Q: A tryptophan sits in a helix near the target's C-terminus, just before a loop carrying a tyrosine. What is this protein, and what faces it?

A: It is a DUF2442 domain-containing protein from Synechococcaceae, and the binder is a nanobody.

Target: MPLQLTALHLLEGTQIQVMFNDGRCAAVDLAPLLNGPVFRELQHPDAFRGCRLDPDLGTVVWPNGADLAPEAIYFQAFRDDPSLTQLFERWGYLPAGSTSATQR

Starting nanobody: QVQLQESGGGLVQPGGSLRLSCAASGTLADIDLIGWYRQAPGKERELVASINIDGNANYAESVEGRFTISRDNVKNTLYLQMNSLKPEDTAMYYCRDLIRGSWGQGTQVTVSS

Computed backbone of the complex, before any changes:
């Protein structure tokens, strides 16, 4: 089953509370993902806070047409979980061989 | 919104080669992580290869040693060189921005004798 967000709530700044269709939840800071021209408009707090969960896309979308991959959000939320390192390697967010006890 | 357009697919015999291209409508250098996925009939989409902004590549085990991903930020194009093709590589191949989740429309690769 493809990864999807099933719930989204705004927190302070660029943080959101999310639930995924695998049952996991996290507070995640999206700031590291907001790079590039389409996200520059989101530096204004009112623009950022205009996001919503799109149930057809299974992810957060903004009125200016910006969106984020559910996998990118999941990586941002759980990148320090050693049980997920192999998944993130398969997804391409971590280089191969990242399954090391030297994380953090 | 970045639009991605794949090309280079086709019919090829086992052992043959193809090079896929993905043209980005925006600036490719602004995409931190981009890659190729494929979907064979009756299967889910799977990552084939990805490359980050520093040029570091990651490959699925099934294609390592046979496929090479590269990016040309001057030509604004992502490439997938596919060598030693097998019938199992038959799939629709998609270019994807892994941060934004943007998908291309796909290009068909068919490997058959």
């Amino acid at each position: 089953m493809p990864l999807q967000l099933t719930a989204l709530h705004l927190l302070e700044g660029t943080q959101i509370q999310v639930m995924f269709n695998d049952g996991r939840c996290a507070a995640v800071d999206l700031a590291p993902l907001l790079n590039g021209p389409v996200f520059r408009e989101l530096q204004h707090p009112d623009a950022f806070r205009g996001c919503r969960l799109d149930p057809d896309l299974g992810t957060v979308v903004w009125p200016n047409g910006a969106d984020l991959a559910p996998e990118a959000i999941y990586f941002q939320a759980f990148r320090d979980d050693p049980s997920l390192t192999q998944l993130f390697e398969r997804w391409g967010y971590l280089p191969a061989g990242s399954t090391s006890a030297t994380q953090r | 919104q970045v639009q991605l357009q794949e090309s280079g697919g086709g019919l090829v015999q086992p052992g043959g080669s193809l090079r896929l291209s993905c043209a980005a409508s925006g600036t490719l250098a602004d995409i931190d992580l981009i890659g190729w996925y494929r979907q064979a009939p009756g299967k889910e989409r799977e990552l084939v290869a990805s490359i980050n902004i520093d040029g570091n590549a990651n490959y699925a085990e099934s294609v390592e040693g046979r496929f090479t991903i590269s990016r040309d930020n001057v030509k604004n194009t992502l490439y997938l060189q596919m060598n030693s093709l097998k019938p199992e590589d038959t799939a629709m191949y998609y270019c994807r921005d892994l941060i934004r989740g943007s998908w291309g429309q796909g290009t068909q690769v068919t490997v058959s004798s």

Structures and outcomes are all computed, with binding judged from the interface of each predicted complex. Substitutions are always in the nanobody, numbered sequentially rather than by an antibody scheme.

Q: The first candidate changes Leu33 to Gly in CDR1 and Arg100 to Glu in CDR3. How does it compare with the start?

A: It ranks lower, with no reliable binding pose. In the start, Leu33 rests on target Tyr93, while Arg100 lies against target Val38 and Phe39, hydrogen-bonds to Gly65's backbone and forms a salt bridge with Asp67. Glutamate could repel that aspartate, though losing the leucine may also matter.

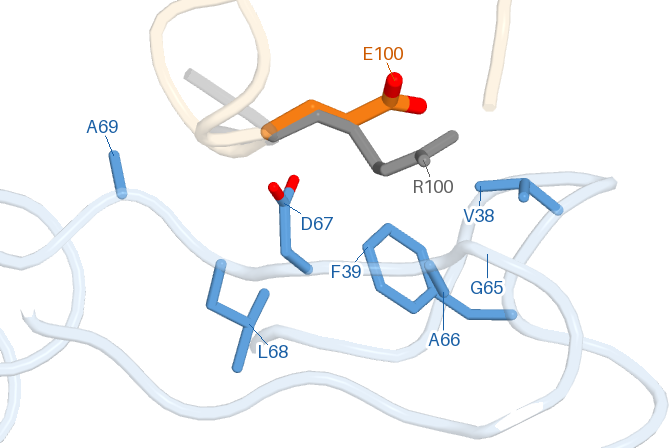
Arg100 to Glu near target Val38, Phe39 and Asp67, with the old side chain gray, the new orange and the target blue. These views use one predicted model apiece and draw its polar contacts as dashes; a bond that most other predictions lack is treated as absent in the text.

Q: What about Ser50 to Tyr in CDR2, with Arg100 to Tyr?

A: The pair is predicted to be severely damaging, and the pose becomes uncertain. Ser50 only grazes target Gly92, where a ring might not fit, and tyrosine at 100 cannot make the salt bridge.

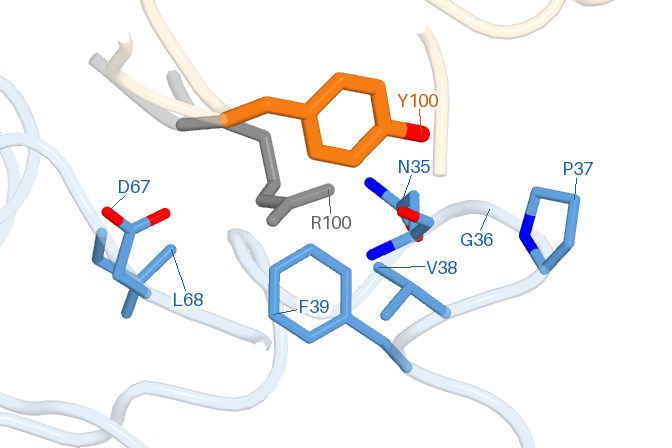
Arg100 to Tyr, overlaid on the earlier pose, near target Val38, Phe39 and Asp67.

Q: And Gly101 to Val, in CDR3?

A: This is expected to be a stronger binder and becomes the running best. Glycine hardly reaches target Ala69, whereas valine packs against target Asp67, probably filling unused space. Binder Leu98 shifts its packing from target Tyr93 to Gly92. The gain comes despite Arg96 losing its salt bridge to target Glu71 and Arg100 leaving target Val38.

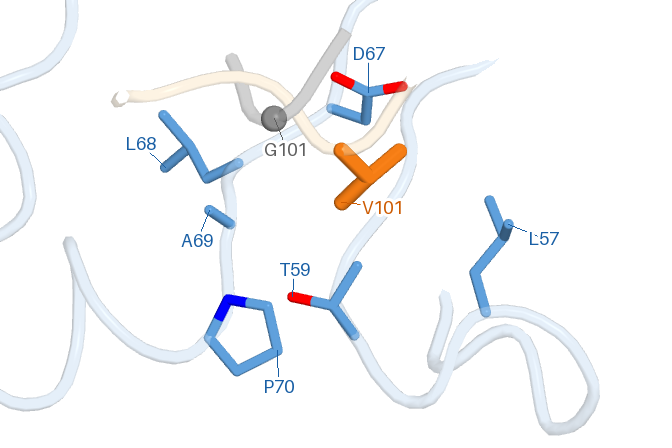
Gly101 to Val beside target Asp67 and Ala69.

Q: With Val101 carried forward, what does Leu98 to Arg do in CDR3?

A: It ranks far lower, and no dependable pose emerges. Leu98 sits against target Gly92 and hydrogen-bonds through its backbone to Tyr93. A long, charged side chain probably suits that spot poorly.

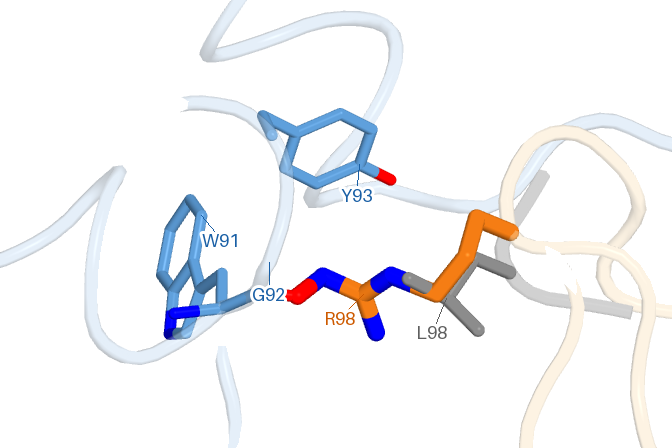
Leu98 to Arg near target Trp91, Gly92 and Tyr93.

Q: How does Asp30 to Val fare in CDR1?

A: A weaker binder is expected. Aspartate touches target Pro37, and valine keeps that contact while adding Gly36, so the contacts do not explain the decline.

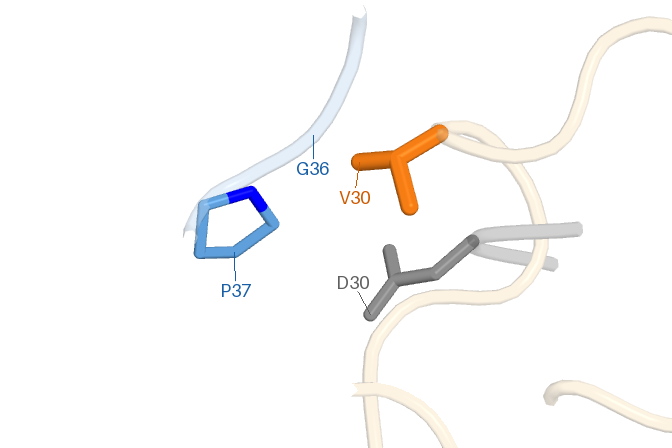
Asp30 to Val beside target Gly36 and Pro37.

Q: Suppose Leu33 goes to Asp and Val101 to Phe?

A: That is predicted to be very damaging, leaving the complex ill-defined. Aspartate replaces a hydrophobic partner for target Tyr93, and phenylalanine may be too bulky beside target Asp67. This candidate cannot separate the two effects.

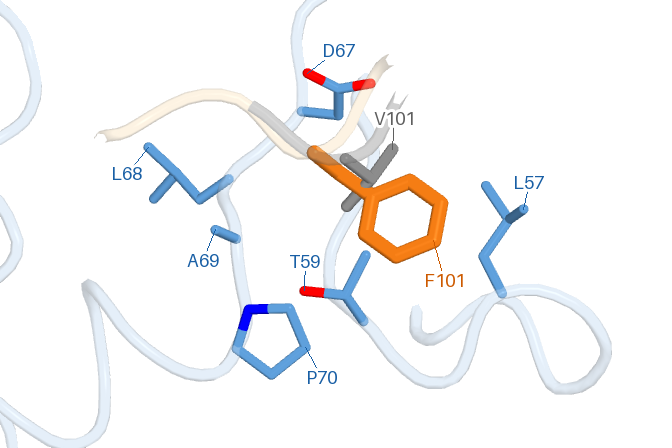
Val101 to Phe near target Asp67 and Ala69.

Q: What of Ile99 to Val with Val101 to Arg, both in CDR3?

A: The candidate ranks much lower and lacks a trustworthy pose. Ile99 packs against target Phe39 and Ala72 and makes a backbone-to-backbone hydrogen bond with Ala69. Valine shortens it, while arginine at 101, though opposite in charge to target Asp67, needs far more room.

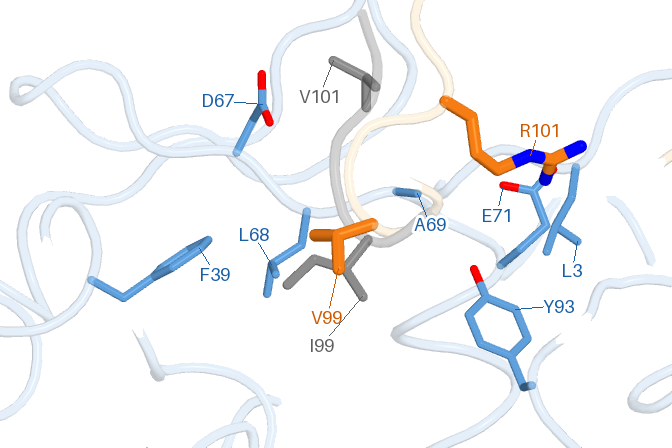
Val101 to Arg and Ile99 to Val, overlaid on the earlier pose, near target Phe39, Asp67 and Ala69.

Q: And Leu33 to Tyr with Leu98 to Phe?

A: A far weaker binder is expected, with its placement unresolved. The leucines meet target Tyr93 and Gly92 respectively, and two rings might crowd that short stretch of loop.

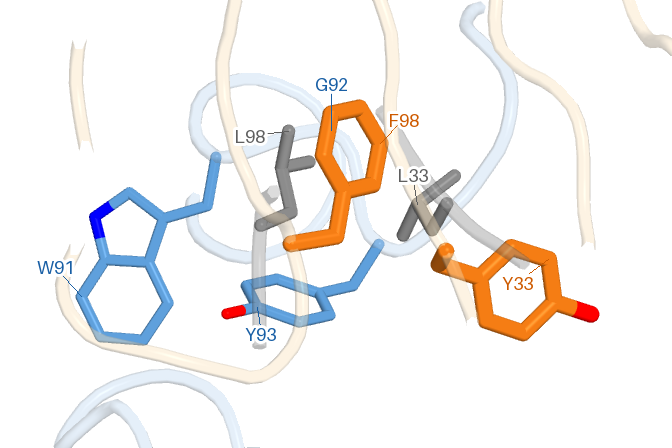
Leu98 to Phe and Leu33 to Tyr around target Gly92 and Tyr93.

Q: How about Ser50 to His and Ile99 to Trp?

A: These rank far lower too, without a convincing pose. In the running best, Ser50 hydrogen-bonds to target Gly92's backbone. Histidine could disrupt that bond, and tryptophan could overfill the space by target Phe39 and Ala72.

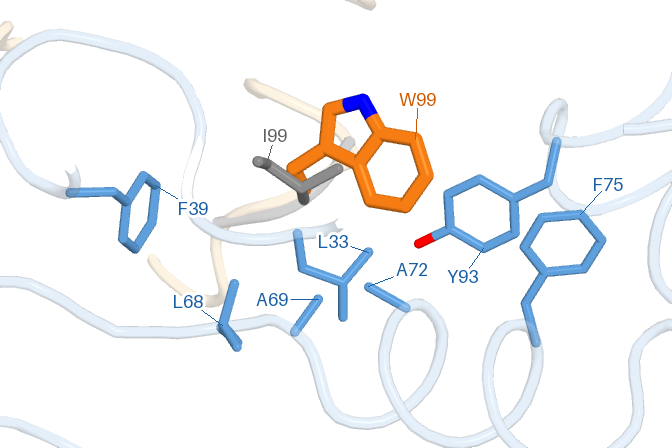
Ile99 to Trp near target Phe39, Ala69 and Ala72.

Q: What follows from Asn58 to Phe in CDR2, with Val101 to Lys?

A: The combination is predicted to be highly damaging, and the docking is uncertain. Asn58 touches target Pro95 and hydrogen-bonds to the backbone of Glu89, Leu94 and Ala96, which a phenyl ring cannot do. Lysine also replaces the compact valine against target Asp67.

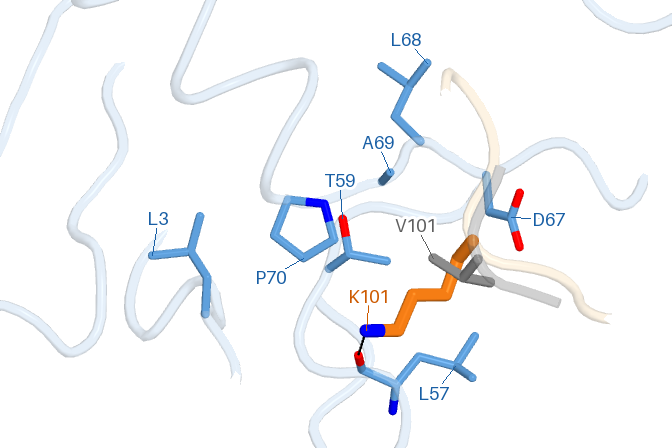
Val101 to Lys near target Asp67 and Ala69.

Q: What does Ile99 to Val do alone?

A: It is predicted to be tolerated, ranking about level, so the running best keeps isoleucine. The backbone bond to target Ala69 survives, while packing on Phe39 and Ala72 goes, as does Asn58's bond to target Ala96. This points to Arg101 as the main problem in the earlier pairing.

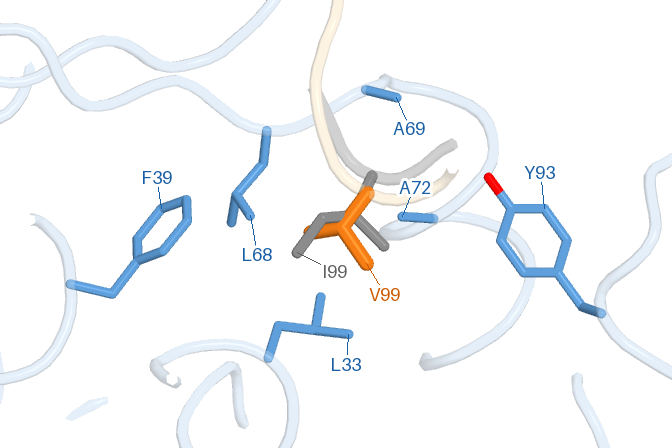
Ile99 to Val near target Phe39, Ala69 and Ala72.

Q: And Leu33 to Phe with Val101 to Arg?

A: This one is expected to be a much weaker binder, with no settled pose. Phenylalanine changes the surface offered to target Tyr93, but arginine in place of the valine against target Asp67 is again a suspect.

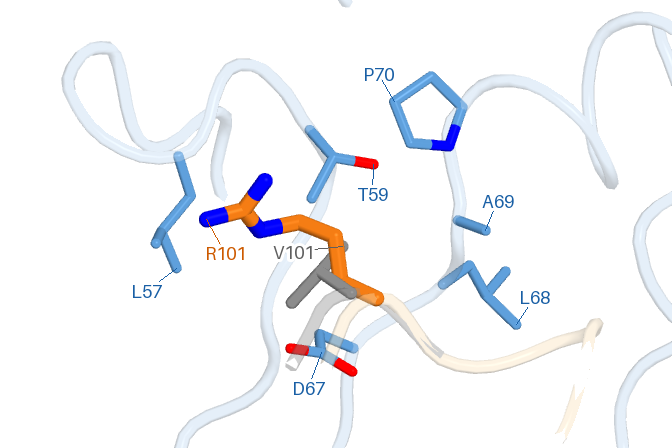
Val101 to Arg near target Asp67 and Ala69.

Q: What happens with Leu33 to Val and Leu98 to Ile?

A: The candidate ranks lower. Val33 loses target Tyr93 and just brushes Gly92. Ile98 keeps the backbone bond to Tyr93 and packs there instead of on Gly92. Even these conservative changes alter the fit, though neither can be blamed individually.

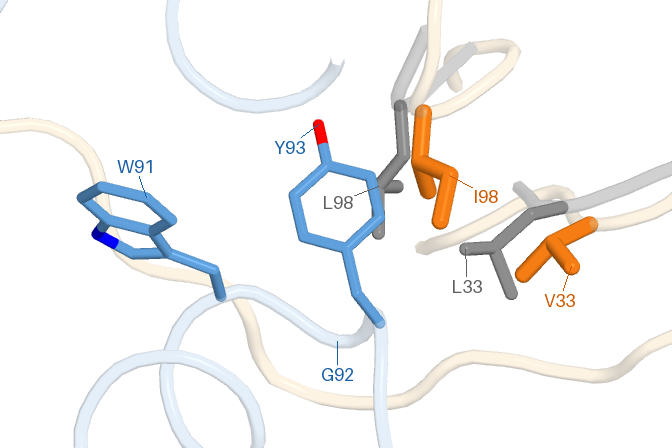
Leu98 to Ile and Leu33 to Val around target Gly92 and Tyr93.

Q: How do Asn58 to Ser and Leu98 to Ser fare together?

A: They are predicted to be severely damaging, and no clear pose remains. Serine at 58 may be too short to reach the target backbone around Leu94, and at 98 it offers little surface to target Gly92.

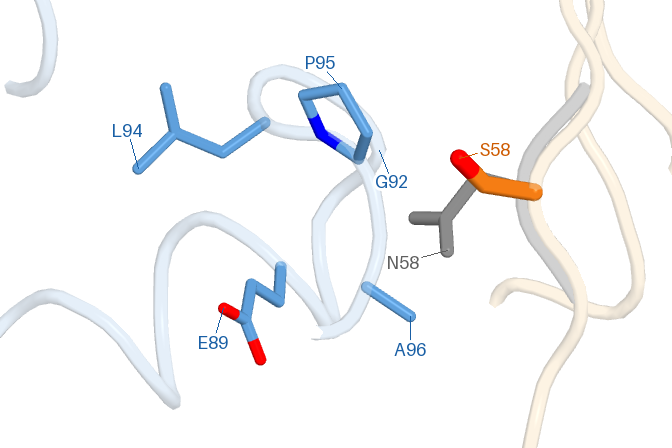
Asn58 to Ser, overlaid on the earlier pose, near target Glu89, Leu94 and Ala96.

Q: What about Leu28 to Phe and Leu33 to Asp, both in CDR1?

A: They rank far higher, and both enter the running best. Position 28 has no consistent target contact before or after, and Asp33 gives up target Tyr93, so the effect looks indirect, perhaps a reshaped CDR1. Binder Gln1 now packs against target Leu57 and hydrogen-bonds through its backbone to Asp67, while binder Tyr37 bonds to target Trp91's backbone. Meanwhile, Asn58 and Arg100 lose bonds to the backbone of target Ala96 and Asp67 respectively, and Leu98 leaves target Gly92.

Neither substitution can take sole credit. Asp33 is evidently acceptable here, which casts suspicion on its earlier partner, Phe101.

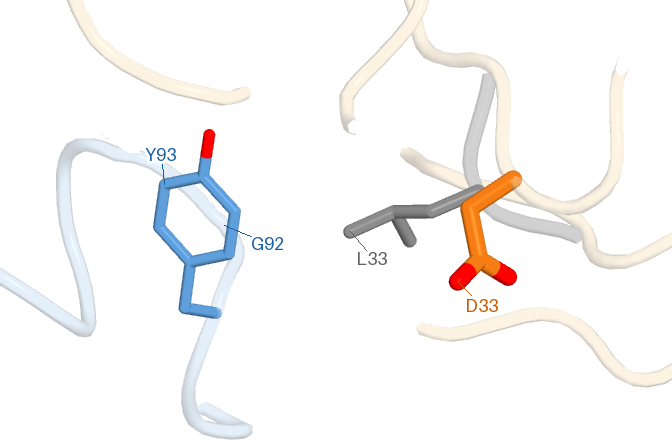
Leu33 to Asp near target Gly92 and Tyr93.

Q: From there, what do Asn58 to Trp and Tyr59 to Val do in CDR2?

A: A far weaker binder is expected, its pose in doubt. Asn58 now only skims target Pro95, and Tyr59 target Ala96. Such light contacts explain little, though tryptophan's bulk could interfere.

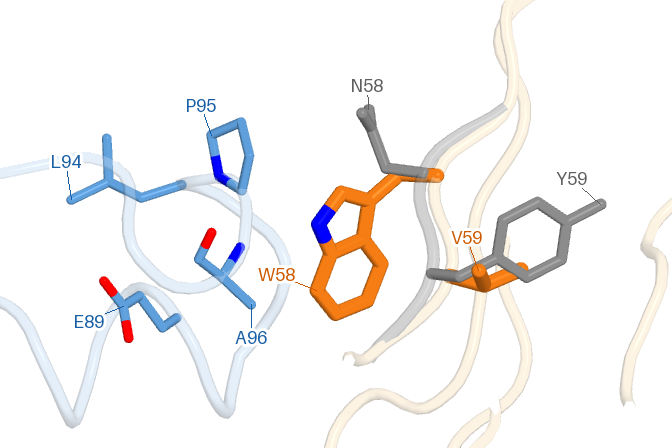
Asn58 to Trp and Tyr59 to Val, overlaid on the earlier pose, near target Pro95 and Ala96.

Q: And Arg100 to Thr?

A: It is predicted to be very damaging, with no reliable pose. In the running best, Arg100 lies against target Val38 and Phe39 without the original salt bridge. Its long side chain therefore seems valuable for packing, a reach that threonine lacks.

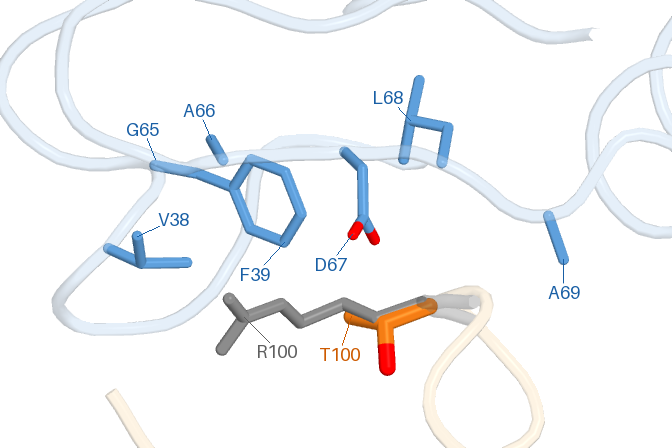
Arg100 to Thr near target Val38, Phe39 and Asp67.

Q: What does Tyr59 to Thr do?

A: It ranks far lower. Either side chain only grazes target Ala96. Asn58 gains bonds to the backbone of target Leu94 and Ala96, but Gln1 loses both target Leu57 and Asp67. Tyr59 may help maintain the nanobody's shape or orientation, since its own contact cannot explain the drop.

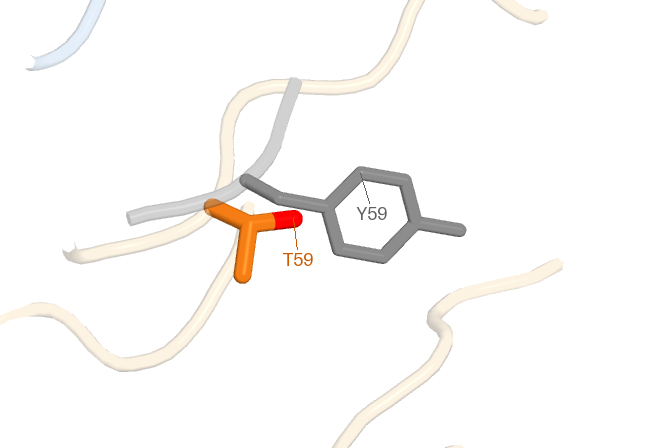
Tyr59 to Thr, with no target residue close enough to be drawn.

Q: Which design is best overall?

A: The one carrying Leu28 to Phe, Leu33 to Asp and Gly101 to Val. It ranks far higher than the start, and its interface is predicted with confidence.

Final nanobody: QVQLQESGGGLVQPGGSLRLSCAASGTFADIDDIGWYRQAPGKERELVASINIDGNANYAESVEGRFTISRDNVKNTLYLQMNSLKPEDTAMYYCRDLIRVSWGQGTQVTVSS

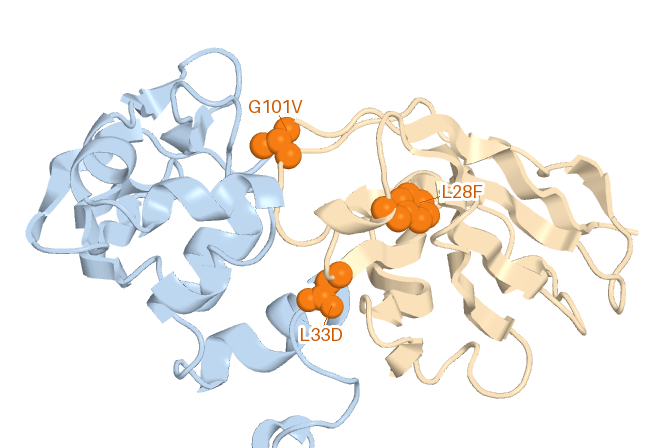
The final complex, with the target pale blue, the binder pale orange and the changed side chains as orange spheres.

Q: What does this target want from a binder?

A: The predictions favor a CDR3 that combines backbone hydrogen bonds with well-sized side chains: Leu98 against target Tyr93, isoleucine or valine at 99 bonding to target Ala69, the long Arg100 across target Val38 and Phe39, and a compact Val101 against target Asp67.

The framework contributes too. Gln1 meets target Leu57 and Asp67, Tyr37 engages target Trp91, Glu44 forms a salt bridge with target Arg90, Leu47 bonds to that arginine's backbone and touches Gly92, and Glu61 rests on target Ala96. Phe28 with Asp33 is favored as a pair, and Asp30 and Tyr59 are best retained.

The predictions argue against arginine at 98 and against replacing Arg100. On evidence from paired substitutions only, they also disfavor bulky or long, positively charged residues at 101, rings at 50 and replacements for Asn58.